Biochemist: The target is large ribosomal subunit protein uL22: MSKPKTPRSIAENEAQAIVSNLRVSPRKLNLVAQLIRNRKASDAVATLTFSKRRIAQAVKKALESAIANAENNHQLDVDRLVVSRAEVGRSIVMRRFHARGRGRAARVEKWFSHLKIVVAERSQETETKAEAA

The starting minibinder is: GIKLLSLDVEKFTPDEVVMSAEYEVEDEIVEFEINVFDPSKYKTPEEVFEYVYETFLKPLLEEVLEEIEEEQ

Folding the sequences together gives this model.
Amino acid sequence: MSKPKTPRSIAENEAQAIVSNLRVSPRKLNLVAQLIRNRKASDAVATLTFSKRRIAQAVKKALESAIANAENNHQLDVDRLVVSRAEVGRSIVMRRFHARGRGRAARVEKWFSHLKIVVAERSQETETKAEAA
Amino acid sequence: GIKLLSLDVEKFTPDEVVMSAEYEVEDEIVEFEINVFDPSKYKTPEEVFEYVYETFLKPLLEEVLEEIEEEQ
Repeated sequence: MSKPKTPRSIAENEAQAIVSNLRVSPRKLNLVAQLIRNRKASDAVATLTFSKRRIAQAVKKALESAIANAENNHQLDVDRLVVSRAEVGRSIVMRRFHARGRGRAARVEKWFSHLKIVVAERSQETETKAEAA
Repeated sequence: GIKLLSLDVEKFTPDEVVMSAEYEVEDEIVEFEINVFDPSKYKTPEEVFEYVYETFLKPLLEEVLEEIEEEQ
């Protein structure tokens, strides 16, 4: 029996969460995403919990979903999870041209942004063993 | 009212869907750039657009219409 041809976009020791409805510019969202990249998942949650940035709590929810996926669906050790990727992009951009004079310069832009968080289990013993050898 | 002027599917791949839509709302033009980064549960561009319209575009277009009507 042949297997499905579509490859996984993440490794077996990884789990992800994707959110596409964040009402924030990609630039502002990326500022928060930068805080959690390459951080231990528990440290990233703490950083987001105490962040004064408005969007941080939505990013925290996405991170917690990735952690829950890792634990429940992939049987990964939550204590060993690291945020390996935090990817930001535009989801929806709305532009509007003023009615009077049609095509006049005044524009109103609104944003929805996309966030993809990937957590990966890291082996501490493998890193320690390499150093000790 | 609200009238769809154009809908273009610029990219439709397993990893990404890119579309653009243009609407006329009363005497204003509203343009959307649409990017979907996890389209795997959708088989056709029409399914993706239906989700995007109901979730994002419709509420935004209704807000624009209400704003225009209040100004008049």

Structural biologist: All structures and effects here come from computational prediction, so real binding may differ.

Biochemist: What happens with F37Y, in a binder loop, together with Y51L in its helix?

Structural biologist: Predicted binding is unchanged. F37 rests against the target's G89, R90 and H114. Tyrosine keeps the latter two and hydrogen-bonds to the R90 backbone, while binder D38 loses target I18. Y51L removes only a glancing contact with target S20. The starting sequence remains the working design.

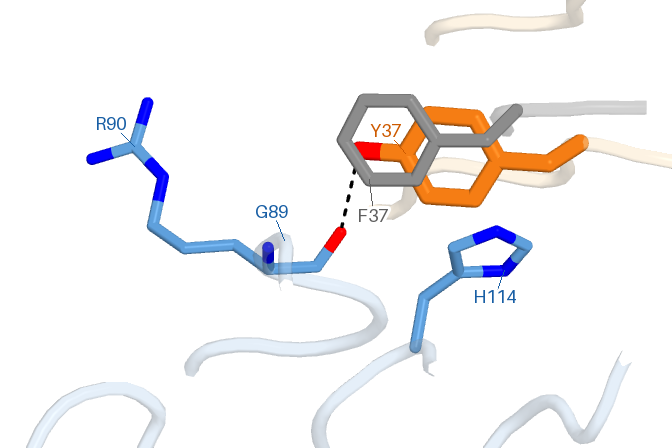
F37Y, with the old side chain gray, the new one orange, and target residues G89, R90 and H114 blue. Only one of the repeated predictions is pictured each time, with dashes for its possible hydrogen bonds; some don't hold up in repeat predictions, and the text doesn't count them.

Biochemist: What about T55N in the helix?

Structural biologist: It is expected to neither help nor hurt. Neither threonine nor asparagine makes a lasting contact with the target, which may be why. Binder I34 loses its contact with target I92 at no apparent cost.

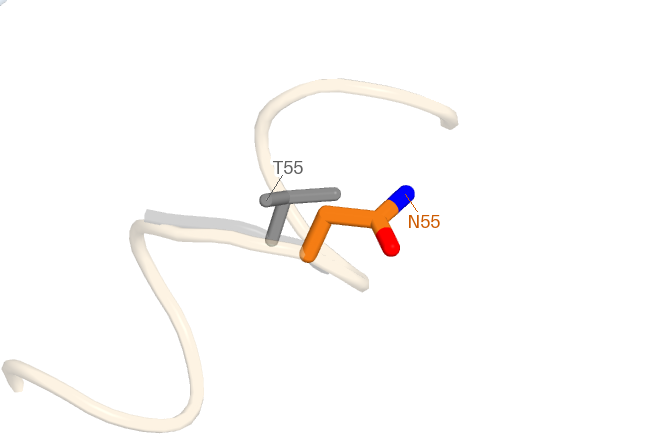
T55N, with no target residue near enough to be drawn.

Biochemist: And L57V, further along that helix?

Structural biologist: The predicted stability of the complex stays about the same. Leucine only grazes target I92, so the shorter valine probably gives up little by falling out of reach.

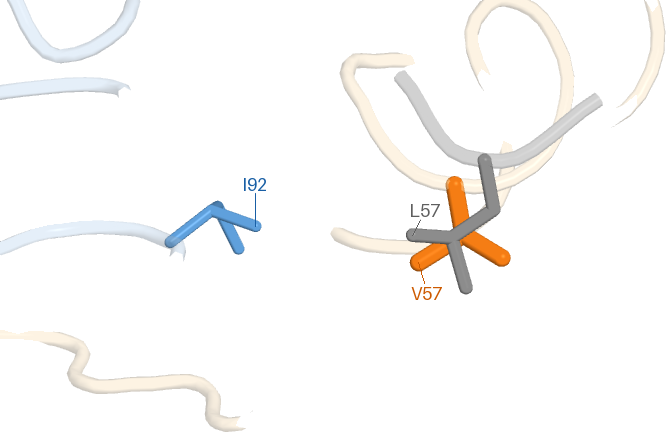
L57V beside target I92.

Biochemist: The next step pairs E31F and E33L in the binder's third strand. How does it fare?

Structural biologist: It gives a comparable predicted binder. Position 31 stops touching target F97, position 33 loses its salt bridge to target R90, and binder F56 loses target F112. However, both substituted positions keep their backbone hydrogen bonds, to target R95 and V93 respectively. Strands pair through the main chain, which may explain the tolerance for such different side chains.

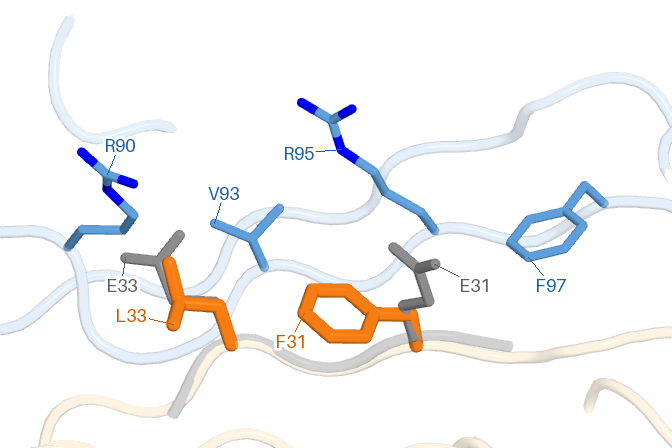
E31F and E33L with target R90, V93, R95 and F97.

Biochemist: How about E24W in the second strand, with E28V in the third?

Structural biologist: Together they leave predicted binding unchanged. Tryptophan reaches target A99, whereas E24 has no consistent partner. Valine lies against target R96 but gives up glutamate's salt bridge to it and the contact with target H98. Gain and loss might cancel, or both might be small.

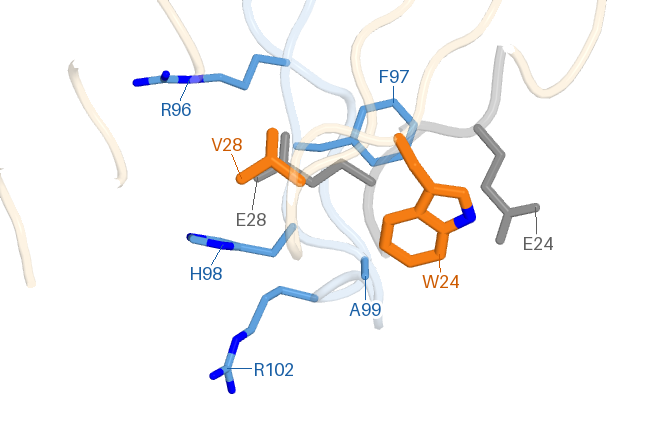
E24W and E28V near target R96, F97, H98, A99 and R102.

Biochemist: What does L57A do in the helix?

Structural biologist: It is predicted to be neutral. The faint contact with target I92 disappears, as with valine. Binder I34 and V64 also lose target I92 and M94 respectively, while binder N35 gains a hydrogen bond to the backbone of target S91. A large side chain seems dispensable at 57.

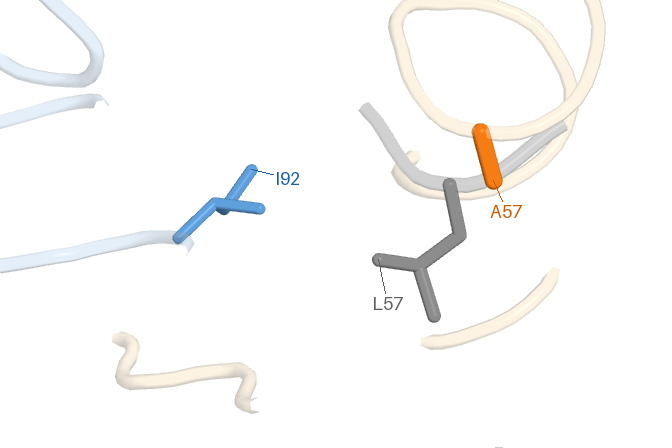
L57A beside target I92.

Biochemist: And E28D in the third strand, combined with L60M in the helix?

Structural biologist: Predicted binding holds level, so the working design is still the starting one. Aspartate keeps the salt bridge to target R96 and hydrogen-bonds to target H98. Methionine covers the same target residues as leucine: M94, K110 and F112. Binder E67 and E71 gain salt bridges to target K110 and R96 respectively, and binder D38 loses target I18. Ion pairs compete with water, which may be why the extra ones add little.

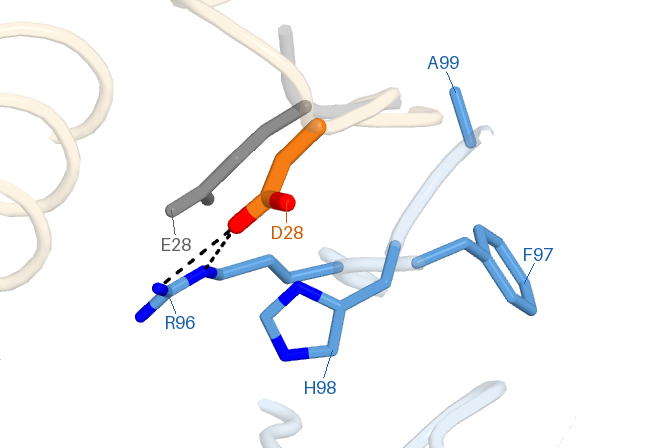
E28D with target R96, F97, H98 and A99.

Biochemist: What comes of F56V in the helix?

Structural biologist: It is predicted to stabilize the complex, and it enters the working design. Valine touches the target's N21, I92 and F112, just as phenylalanine does, while binder E63 loses its salt bridge to target K110. The contacts alone don't explain the gain. Perhaps a compact hydrophobic side chain fits this largely nonpolar patch more comfortably than a bulky ring.

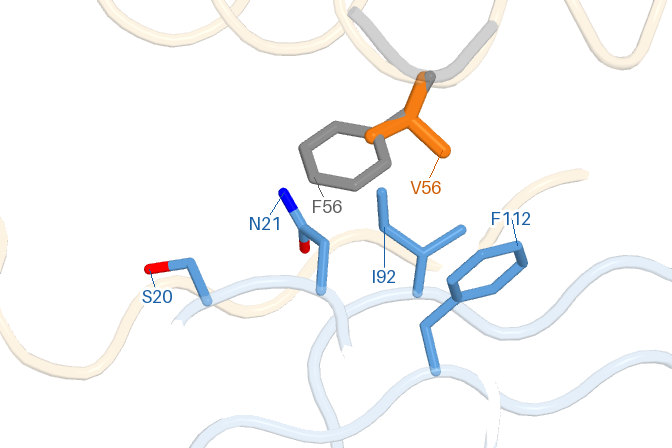
F56V among target S20, N21, I92 and F112.

Biochemist: With V56 in place, what do E28Y and E33D do in the third strand?

Structural biologist: They make no appreciable difference to predicted binding and are not kept. Tyrosine lies along target R96, F97 and H98, giving up the salt bridge to R96 and a hydrogen bond to H98. Aspartate keeps the backbone bond to target V93 but switches its salt bridge from target R90 to R95, so either arginine can apparently partner an acid here.

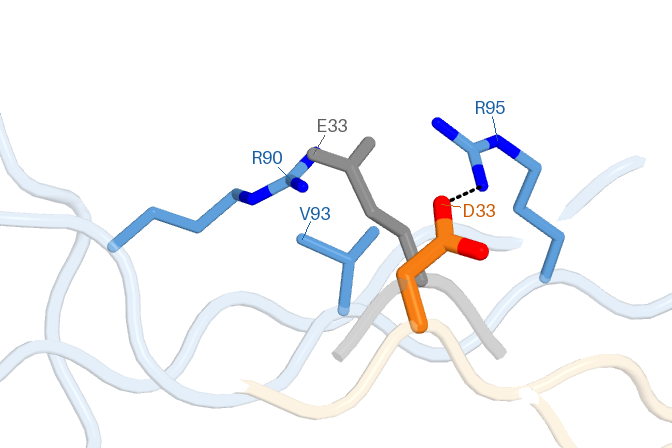
E33D with target R90, V93 and R95.

Biochemist: And E28T alone?

Structural biologist: Predicted binding is again unchanged. Threonine touches target R96 but loses the salt bridge and both interactions with target H98. This single substitution suggests that the charge at 28 is optional.

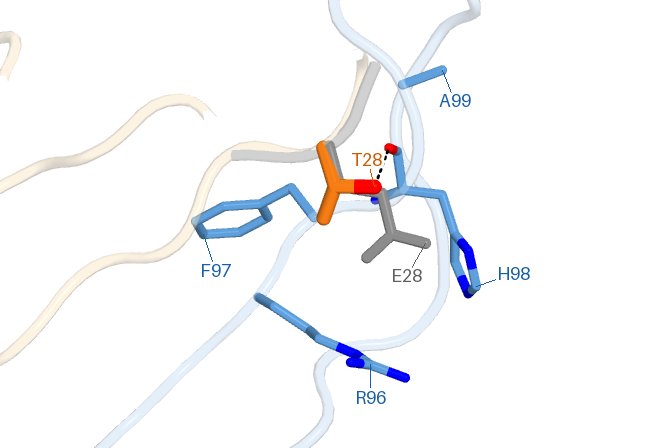
E28T near target R96, F97, H98 and A99.

Biochemist: What about N35H in the third strand, with F37T in the following loop?

Structural biologist: The pair is expected to have little effect. Histidine preserves asparagine's backbone bond and contact with target S91 and also reaches target R90. Threonine meets target H114, as phenylalanine does in the working design. Binder E33 adds a salt bridge to target R95 without evident benefit.

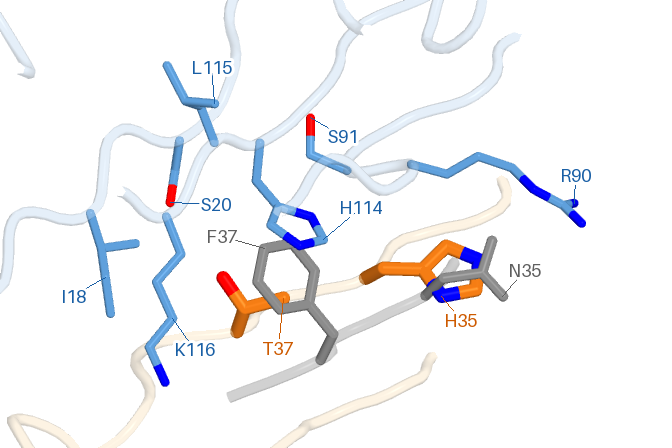
N35H and F37T with nearby target residues including R90, S91 and H114.

Biochemist: How do the strand neighbours I29E and V30L fare?

Structural biologist: The result is neither a better nor a poorer predicted binder. Position 29 stops packing against target F97 but keeps their backbone hydrogen bond. Leucine, like valine, offers a hydrophobic surface to target M94 and R96. Elsewhere, binder E63 regains target K110, and binder E28 no longer rests on target H98.

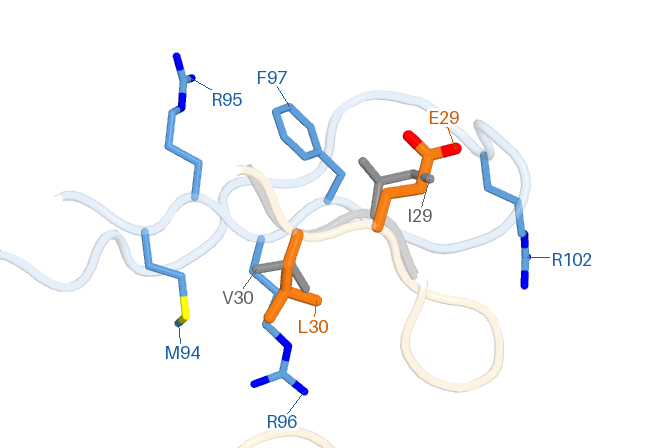
I29E and V30L with target M94, R95, R96, F97 and R102.

Biochemist: And V30Q with E33A, in the same strand?

Structural biologist: Predicted binding is reduced, so neither is carried forward. Glutamine still meets target M94 and R96, but brings a polar amide beside the methionine. Alanine keeps the backbone bond to target V93 while losing the packing and salt bridge with target R90. Since E33L loses that bridge in a neutral pair, I suspect the glutamine, though neither substitution is tested alone.

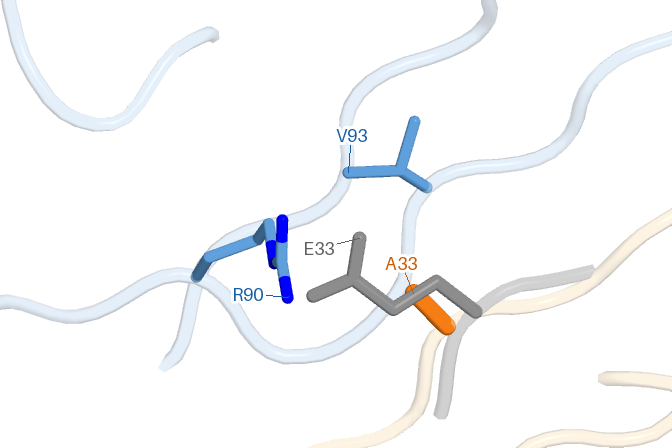
E33A with target R90 and V93.

Biochemist: What is the effect of L60F in the helix?

Structural biologist: It is predicted to destabilize the complex, and leucine stays. In the working design, leucine sits against target M94 and F112. Phenylalanine keeps both and adds target R23 and K110, so touching more need not mean fitting better. Flexible methionine is tolerated here alongside E28D, which suggests that the ring's bulk or rigidity is the difficulty.

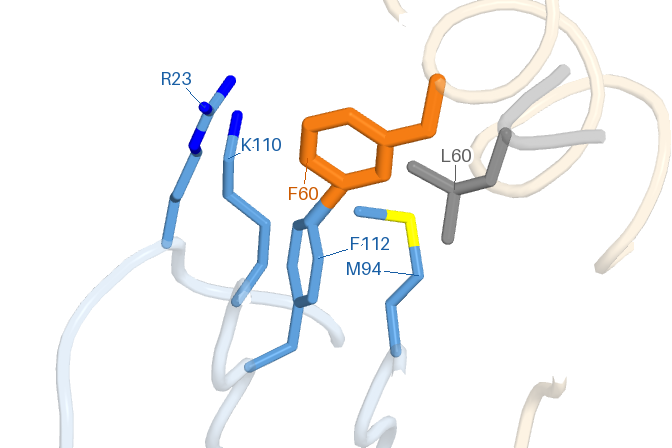
L60F among target R23, M94, K110 and F112.

Biochemist: Back in the loop, what does F37S do?

Structural biologist: It leaves predicted binding where it is. Serine still touches target H114 despite its small size. With tyrosine and threonine also tolerated in paired substitutions, the aromatic ring looks unnecessary, although the working design keeps F37.

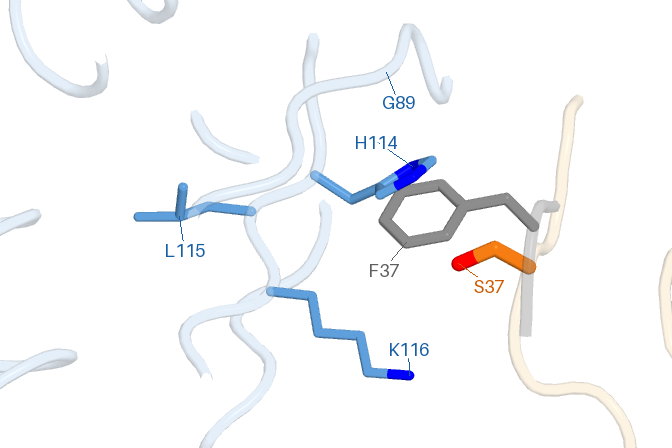
F37S near target G89, H114, L115 and K116.

Biochemist: What about I29T and F32L, both in the third strand?

Structural biologist: Predicted binding is improved, and both join V56 in the working design. Threonine keeps the backbone bond to target F97 without isoleucine's packing, and leucine takes over phenylalanine's contact with target M94. Binder E28 now lies against target R96 and F97, and binder E63 recovers its salt bridge to target K110. Smaller side chains may let the strand settle better, but the credit can't be assigned to either one.

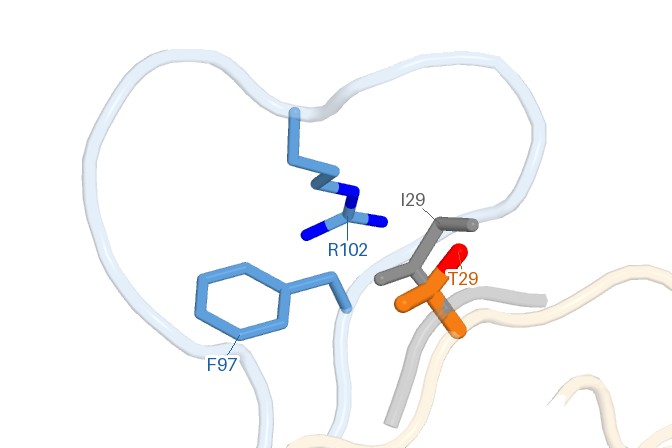
I29T with target F97 and R102.

Biochemist: On that background, how does V56M in the helix do?

Structural biologist: It is expected to hurt, so valine is retained. Methionine meets the same target residues, N21, I92 and F112, but contacts shift elsewhere. Binder E33 moves its packing from target R90 to V93, binder N35 loses a hydrogen bond to target S91, and binder I68 leaves target R96, while binder V64 gains target K110. Valine now outperforms both phenylalanine and methionine, consistent with a site that has limited room.

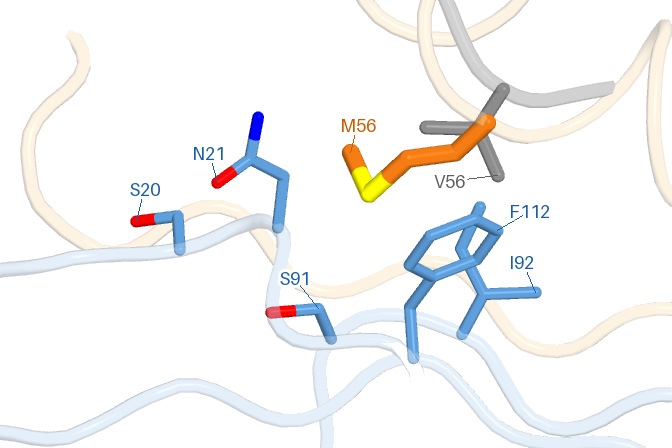
V56M among target S20, N21, S91, I92 and F112.

Biochemist: And L32F with N35Y, in the third strand?

Structural biologist: This step is predicted to impair binding and is not adopted. The restored phenylalanine still touches target M94. Tyrosine keeps the main-chain pairing with target S91 but trades asparagine's side-chain bond to that backbone for packing and a hydrogen bond with target R90. Binder E33 stops packing against R90 and gains contacts with target V93 and R95. Binder E28 loses the packing on target R96 and F97 that arrives with I29T and F32L. That hints that leucine at 32 matters, but the tyrosine could also be responsible.

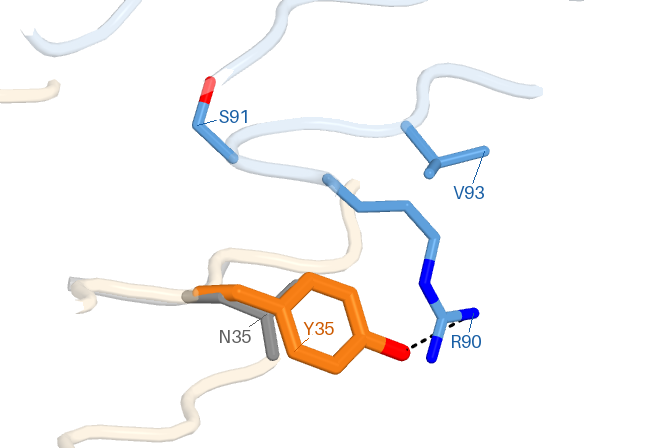
N35Y with target R90, S91 and V93.

Biochemist: Which design comes out best overall?

Structural biologist: The one carrying I29T, F32L and F56V. It is a far better predicted binder than the start, and its interface is modelled with confidence.

Its sequence is: GIKLLSLDVEKFTPDEVVMSAEYEVEDETVELEINVFDPSKYKTPEEVFEYVYETVLKPLLEEVLEEIEEEQ

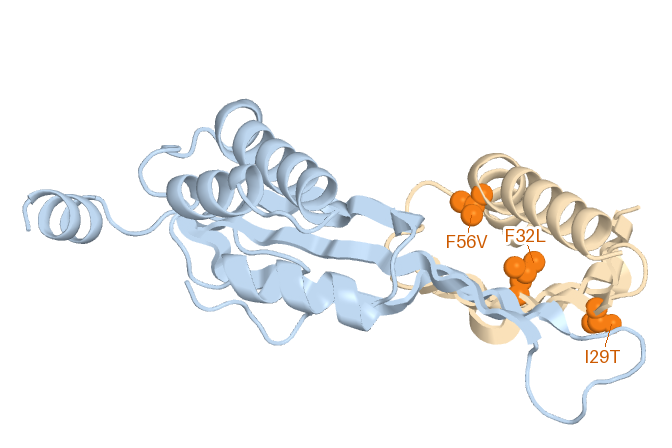
The whole final complex, with the target pale blue, the binder pale orange, and the side chains changed by I29T, F32L and F56V as orange spheres.

Biochemist: So what does this target want from a binder?

Structural biologist: The predictions favor a strand that pairs with the target's own, supported by a helix. Binder positions 29, 31, 33 and 35 make backbone hydrogen bonds to target F97, R95, V93 and S91 respectively, and binder D27 extends the pairing to target A99. The bonds along the strand survive varied side chains, with threonine at 29 and asparagine at 35 in the best design.

Over the target's I92, M94 and F112, they favor modestly sized aliphatic side chains: valine at binder positions 30 and 56, and leucine at 32 and 60, flanked by I34 and V64. The evidence is clearest at 56 and 60, where single substitutions change the outcome. Around this patch, binder glutamates 28, 33, 63, 67 and 71 complement the target's arginines and K110, although individual salt bridges often appear dispensable. Binder positions 28, 37 and 57 accept a range of residues.

The predictions argue against phenylalanine or methionine at 56 and phenylalanine at 60. They also disfavor V30Q with E33A and L32F with N35Y, though only as pairs. Overall, they favor a compact hydrophobic fit beside an intact strand pairing over added bulk.